Biochemist: What is the starting design, and what is it meant to bind?

The target, a transcriptional regulator from Halococcus: MGERDTESAGGIPANGVPSDEAVRQEREQWDEGKTVKERIYETALTLREPTPVSVVADRAECTPESARRHLLWFAEIGIVEPVGEGQPAQFQRNPAYFRWKRANEARRTHSGDELATQLETLLERDRAYQDKYDVPEPAQVSAFDIADPDDHDALEAIWTDVNDWLTVREEQRVPTD

The starting minibinder: NEIVRVLLKQGRQVFDYLRREARNPTASPASVLRVIQLFAKRLSQLLPRLSPDDAAEVIRELRRMAQ

Structure prediction before any mutation:
């Protein structure tokens, strides 16, 4: 009975990268073998000119609402840039991110692209904290709602997690030229 | 700034707790002091990661919360 339950894999947190388990389960159940977030990420890297959200959604095989949500997050961390003012309807890849990614691929050692692997690991750790605390970002963790303030070990553990989560999110930021 | 928001949320919770314990006749002074020490430790770890302007904002707001 539990083996057929895949609904948990469809929930994507606000700043979310799907967990490794969710990604693997979707790959085994879908022809493409990728999550919605991964498909949108790969599509975003191809956007050499301003592209409407609806076109991105079609290419990534997701709803326009999902595509917009993920593109806004990717813009916040520097992977894409919105085009237009107000509520942008178009996005393109960020030239600075693309140059940074190409430069890192050119400097790759025999062991692979360590920086790209590190980014993917950081996105996974970010998703794990979102799942653990059921909030999209560290600023929404309410330690005194989770633990009795007199349980000092629990309070310290929660605040240590929040500090690490802040570091994970800071390390995700893409360098600018 | 995400660190600013985290520190202000944690600070608000700590100062609300301190006010409640100040009115609690069975409060444990040692337990209250330990919560203060834990928050002070988190401040010392996170404040250096902020710009001078952001760190000044956090300190100003925490002082306001203490009143």
């Amino acid at each position: 009975m539990g083996e057929r339950d895949t609904e948990s894999a469809g929930g994507i947190p606000a700043n979310g990268v799907p967990s490794d388990e969710a990604v693997r389960q979707e790959r085994e159940q879908w022809d493409e073998g990728k999550t919605v977030k991964e498909r949108i990420y790969e599509t975003a890297l191809t956007l050499r000119e301003p592209t409407p959200v609806s076109v991105v959604a079609d290419r990534a095989e997701c709803t326009p609402e999902s595509a917009r949500r993920h593109l806004l997050w990717f813009a916040e961390i520097g992977i894409v840039e919105p085009v237009g003012e107000g509520q942008p309807a178009q996005f393109q890849r960020n030239p600075a991110y693309f140059r940074w990614k190409r430069a890192n691929e050119a400097r790759r050692t025999h062991s692979g692209d360590e920086l790209a692997t590190q980014l993917e690991t950081l996105l996974e750790r970010d998703r794990a904290y979102q799942d653990k605390y059921d909030v999209p970002e560290p600023a929404q963790v309410s330690a005194f709602d989770i633990a009795d303030p007199d349980d000092h070990d629990a309070l310290e553990a929660i605040w240590t997690d929040v500090n690490d989560w802040l570091t994970v999110r800071e390390e995700q930021r893409v360098p600018t030229d | 700034n995400e660190i600013v928001r985290v520190l202000l949320k944690q600070g608000r919770q700590v100062f609300d707790y301190l006010r409640r314990e100040a009115r609690n006749p069975t409060a444990s002074p040692a337990s209250v002091l330990r919560v203060i020490q834990l928050f002070a430790k988190r401040l010392s770890q996170l404040l250096p990661r902020l710009s001078p302007d952001d760190a000044a904002e956090v300190i100003r707001e925490l002082r306001r919360m203490a009143q």

Structural biologist: Every structure and binding outcome here is computed, not measured. The binder lays two helices against a mostly helical surface. Its first helix runs from target Pro138 and Leu166 to Phe144, and its second from target His152 to Glu170. Both touch the target's Trp159, and salt bridges line the edges.

Biochemist: The first trial changes the binder by Lys9→Met/Leu38→Tyr/Gln45→Thr. How does it fare?

Structural biologist: It is predicted to bind far worse. Lys9 hydrogen-bonds to target Ser142, Gln45 to Asn163, and Leu38 nestles among target His152, Leu155, Glu156 and Trp159. The variant cannot be placed reliably, so its contacts are unknown. The starting design remains the template, our best so far.

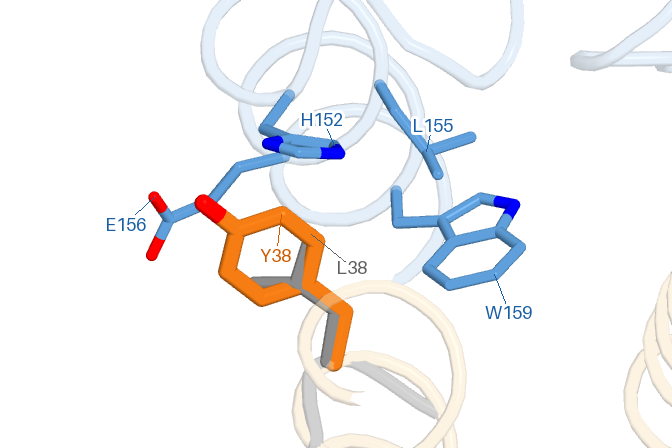
Leu38→Tyr overlaid on the earlier pose near target His152, Leu155, Glu156 and Trp159, with the old side chain gray, the new orange and target residues blue. Dashes in these pictures mark polar contacts in a single prediction; a bond that most other predictions lack is treated as absent in the text.

Biochemist: What about Arg42→Gln, in the second helix?

Structural biologist: That is predicted to be advantageous, and becomes the template. Arginine forms a salt bridge with target Glu156 and a hydrogen bond to Thr160. Glutamine gives those up, stays against Trp159 and hydrogen-bonds to Asn163. A shorter, neutral amide seems to fit better.

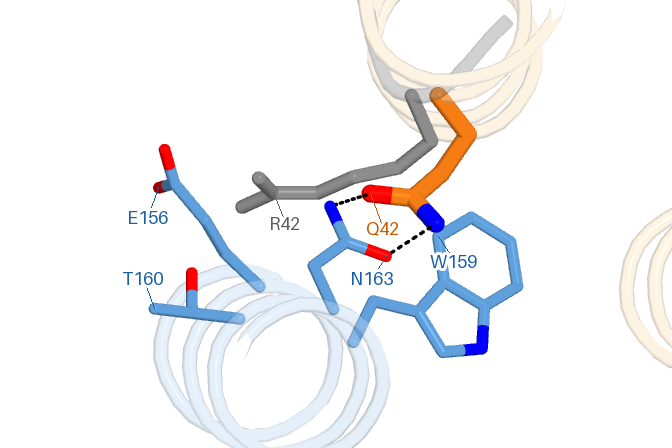
Arg42→Gln with target Glu156, Trp159, Thr160 and Asn163.

Biochemist: And Gln13→Glu, in the first helix?

Structural biologist: It outperforms the template in silico and is carried forward. Both side chains rest against target Ser142 and Phe144, but glutamate adds hydrogen bonds to the backbone of Ala143 and Phe144. A carboxylate is well suited to the exposed backbone NH groups where a helix begins, which may explain the gain.

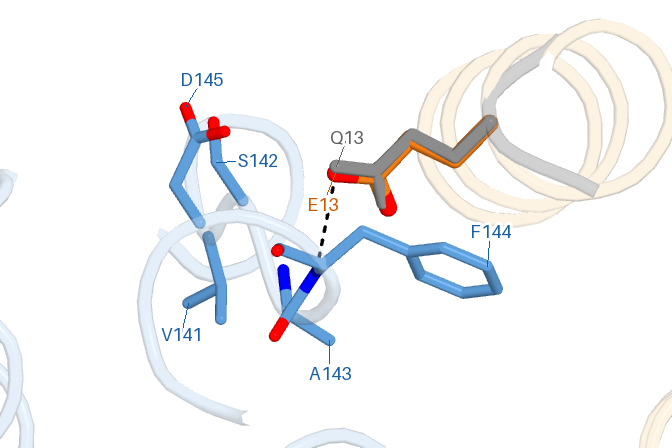
Gln13→Glu with target Ser142, Ala143 and Phe144.

Biochemist: What does Leu46→Tyr do?

Structural biologist: It is predicted to be severely damaging, so leucine stays. Tyrosine keeps leucine's contacts with target Asn163 and Leu166 and even hydrogen-bonds to Asn163, but binder Arg49 loses its bond to Thr167. The ring may be too bulky, though the contacts hardly explain so large a drop.

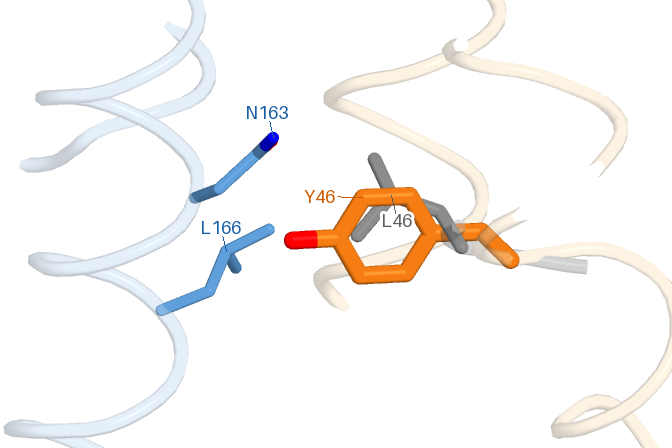
Leu46→Tyr with target Asn163 and Leu166.

Biochemist: And Arg49→Lys, one turn along?

Structural biologist: That is predicted to be tolerated, with no real gain, so the template stands. Arginine hydrogen-bonds to target Thr167 and pairs with Glu170, whereas lysine only grazes Thr167. These peripheral bonds apparently contribute little.

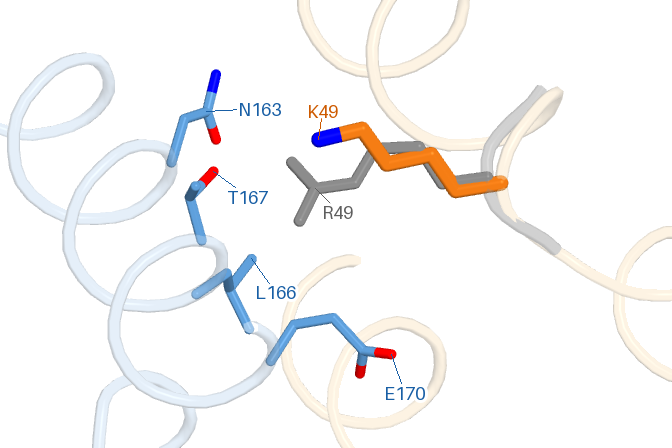
Arg49→Lys with target Thr167 and Glu170.

Biochemist: How about Glu13→Gln/Val14→Phe/Gln42→Phe?

Structural biologist: The combination underperforms in silico and is dropped. Gln13 lacks the bond to target Phe144's backbone, Phe14 loses valine's contact with Trp159, and Phe42 touches Trp159 and Val162 but cannot hydrogen-bond to Asn163. Binder Gln10 gains hydrogen bonds, while Tyr17 loses its bond to target Asp150. Undoing the earlier glutamate replacement probably contributes, but the blame cannot be divided.

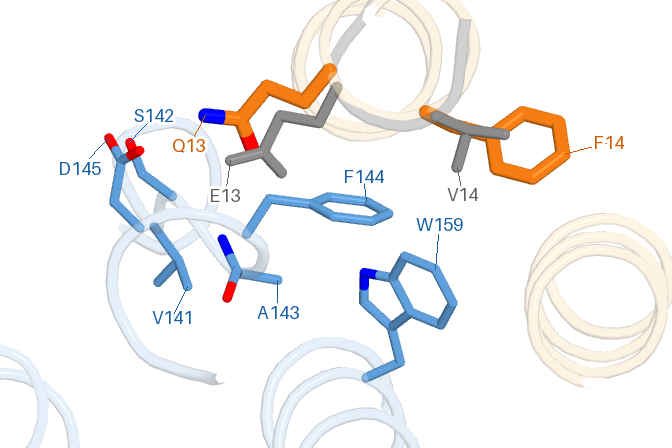
Glu13→Gln/Val14→Phe with target Ala143, Phe144 and Trp159.

Biochemist: What happens with Glu13→Ala/Arg34→Met/Leu38→Tyr?

Structural biologist: Predicted binding is much worse, and the template is unchanged. Alanine cannot make glutamate's backbone bonds, and the other replacements alter residues lying against target His152. No dependable complex emerges. Tyr38 is shared with the first trial, which makes it a suspect without isolating it.

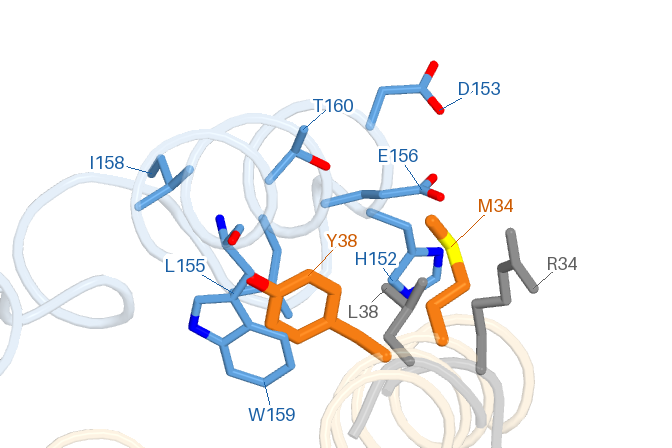
Arg34→Met/Leu38→Tyr overlaid on the earlier pose, with target His152, Leu155, Glu156 and Trp159.

Biochemist: And Glu2→Asp/Arg5→Tyr/Val14→Ile, all in the first helix?

Structural biologist: This set is predicted to bind worse and is left behind. The shorter Asp2 keeps the salt bridges to target Arg169 and Arg173 but no longer lies against Pro138 and Leu166. Tyr5 forfeits arginine's salt bridge with Glu137, merely brushing Ala139. Ile14 keeps valine's partners, so the other replacements are likelier causes.

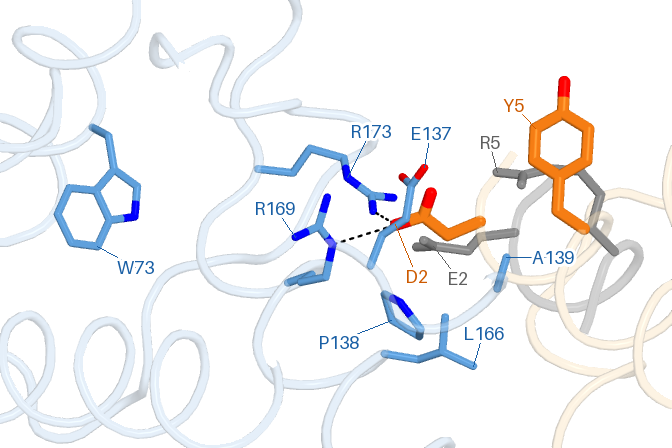
Glu2→Asp/Arg5→Tyr with target Glu137, Pro138, Leu166, Arg169 and Arg173.

Biochemist: What does Gln42→Tyr give?

Structural biologist: It underperforms in silico, so glutamine stays. Tyrosine touches target Trp159 but drops the Asn163 bond. Binder Tyr17 also loses its bond to Asp150, and Leu38 its contact with Leu155. The same losses accompany Phe42, suggesting that a ring here shifts the binder.

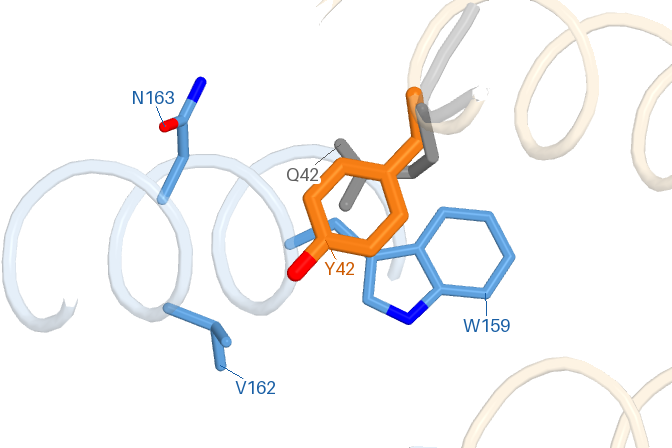
Gln42→Tyr with target Trp159, Val162 and Asn163, the old binder overlaid on the new pose.

Biochemist: And Val14→Ala?

Structural biologist: That is predicted to be damaging, and valine is kept. Valine spans target Phe144 and Trp159, while alanine scarcely reaches Phe144. Binder Val35 now meets Phe144, but the space between the rings is probably underfilled.

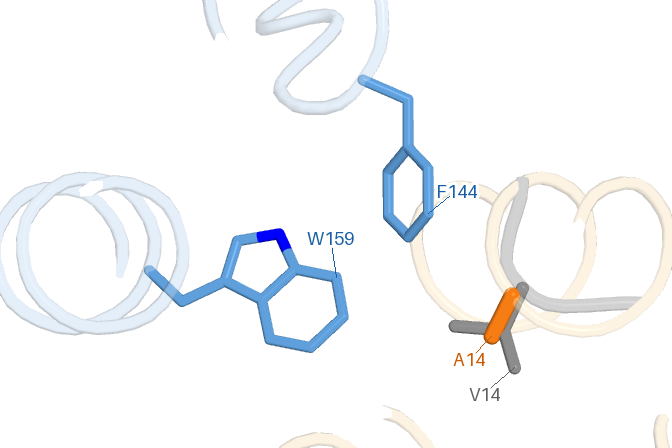
Val14→Ala with target Phe144 and Trp159.

Biochemist: How does Val14→Tyr/Val35→Leu/Leu38→Tyr compare?

Structural biologist: It falls far below the template in silico and is discarded. Tyr14 loses target Trp159 and only skims Phe144. Leu35 trades Pro149 and Leu155 for Phe144, and Tyr38 loses Leu155 and Trp159. Binder Glu13 also loses its Phe144 backbone bond. Together, the larger side chains seem to prevent a close hydrophobic fit.

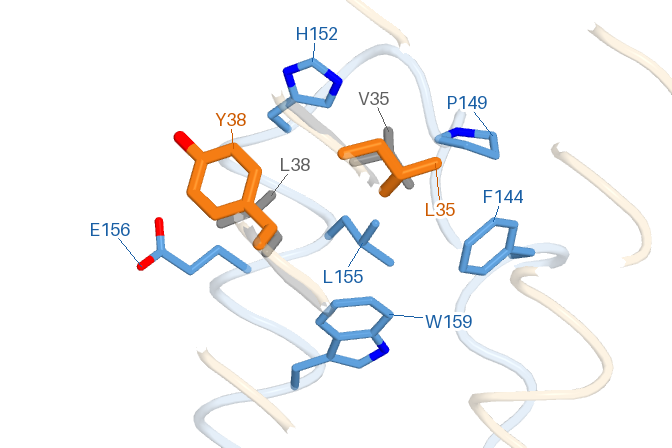
Val35→Leu/Leu38→Tyr with target Phe144, Pro149, Leu155 and Trp159, the old binder overlaid on the new pose.

Biochemist: What about Ser31→Gln/Arg34→Lys/Leu46→Asn?

Structural biologist: These are predicted to bind about equally well, so the template holds. Gln31 gives up serine's side-chain bonds to target Asp150 and His152 but still touches both and keeps the backbone bond to His152. Lys34 meets His152 as arginine does. Asn46 loses Leu166 but hydrogen-bonds to Asn163. These positions appear flexible, although opposing effects could cancel.

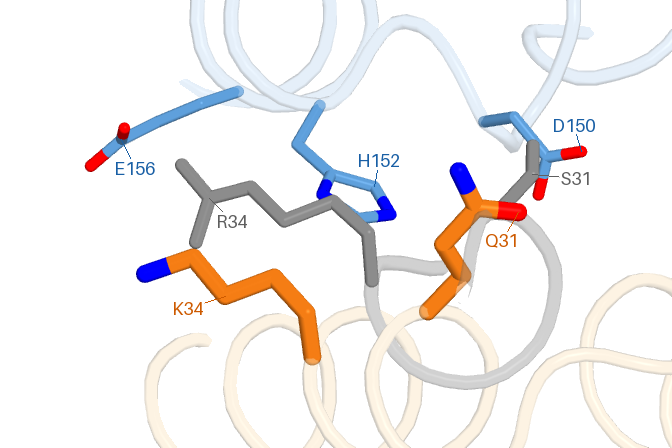
Ser31→Gln/Arg34→Lys with target Asp150 and His152.

Biochemist: And Lys9→His/Ser28→Asn/Arg63→Glu?

Structural biologist: This variant is predicted to bind better and becomes the template. His9 gives up lysine's contact with target Gln140, keeps the Ser142 hydrogen bond and adds one to Val141's backbone. Position 28, in a loop, and position 63, in the third helix, make no lasting target contact before or after. Histidine is the plausible contributor, but it is not tested alone.

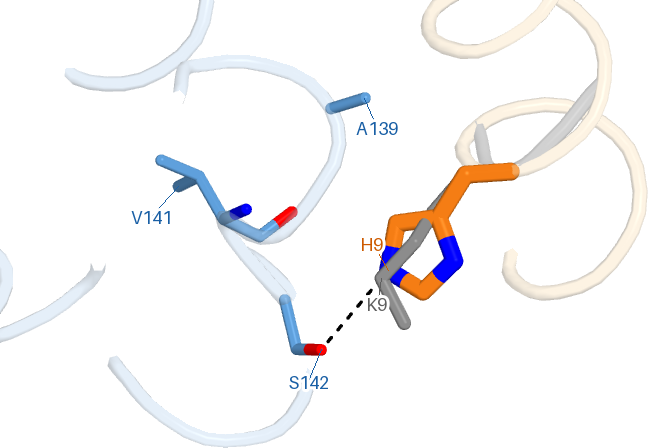
Lys9→His with target Val141 and Ser142, the old binder overlaid on the new pose.

Biochemist: What comes of Tyr17→Ser/Leu38→Gln/Asp54→His?

Structural biologist: They are predicted to be heavily damaging and are not kept. Ser17 retains target Phe144 but loses Pro149 and the Asp150 bond. Gln38 hydrogen-bonds to His152's backbone but leaves Leu155, Glu156 and Trp159, and binder Val35 loses Leu155 too. Position 54 stays off the interface. Polar side chains probably cover this hydrophobic patch poorly.

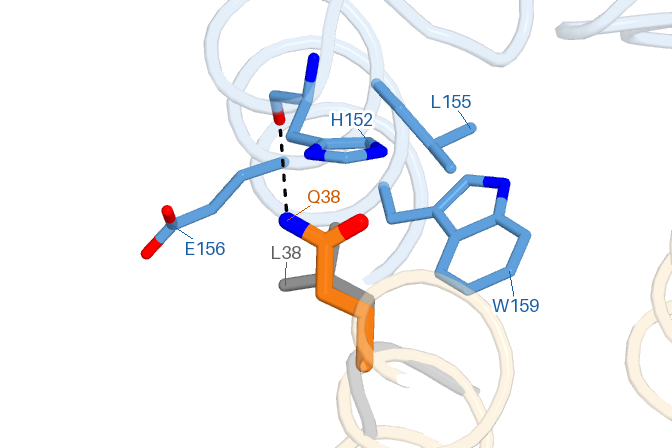
Leu38→Gln with target His152, Leu155, Glu156 and Trp159.

Biochemist: And Asn1→Lys/Arg34→Pro/Leu38→Lys?

Structural biologist: The result is predicted to bind worse, leaving the template in place. Lys38 gains a salt bridge with target Glu156 but loses Leu155 and Trp159. Pro34 still touches His152, though proline may distort the helix, and binder Ser31 loses a hydrogen bond to His152. Position 1 makes no stable contact either way.

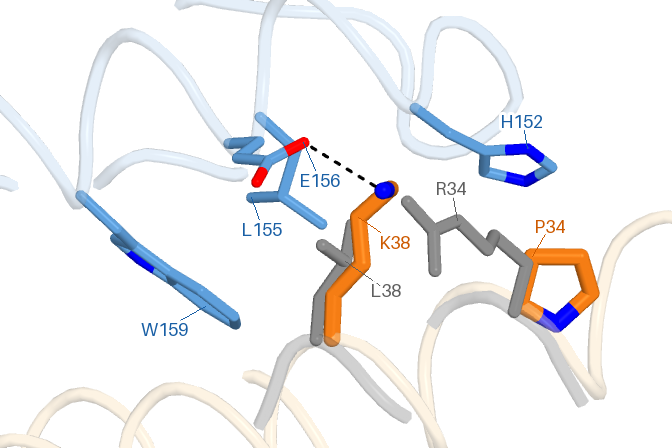
Arg34→Pro/Leu38→Lys with target His152, Leu155, Glu156 and Trp159.

Biochemist: Which design is best overall?

Structural biologist: The one carrying Lys9→His/Gln13→Glu/Ser28→Asn/Arg42→Gln/Arg63→Glu. It has a confidently modelled interface and is predicted to bind far better than the start.

Its sequence: NEIVRVLLHQGREVFDYLRREARNPTANPASVLRVIQLFAKQLSQLLPRLSPDDAAEVIRELERMAQ

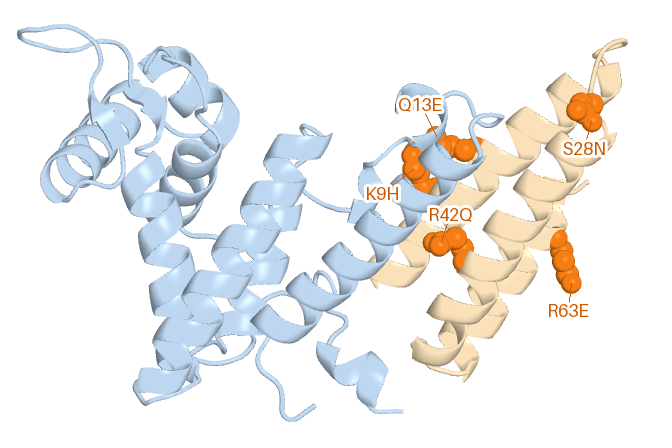
The final complex, with the target pale blue, the binder pale orange and side chains that differ from the start as orange spheres.

Biochemist: So what does this target want from a binder?

Structural biologist: The predictions favor compact hydrophobic side chains against target Phe144, Leu155 and Trp159, namely binder Val14, Val35 and Leu38, with Tyr17 alongside. Every variant replacing Leu38 fares worse, though each carries other replacements too.

Around that core, they favor well-placed hydrogen bonds: binder Glu13 to the backbone of target Ala143 and Phe144, Gln42 to Asn163, and probably His9 to Val141 and Ser142. Binder Glu2 and Arg5 seem worth keeping for their edge contacts, while positions 31, 34 and 49 appear to accept other polar residues.

They argue against shrinking binder position 14, putting tyrosine at 42 or 46, and, less certainly, placing rings at 14 or 38. An extra salt bridge or hydrogen bond seems a poor trade for a close fit around the target's Trp159.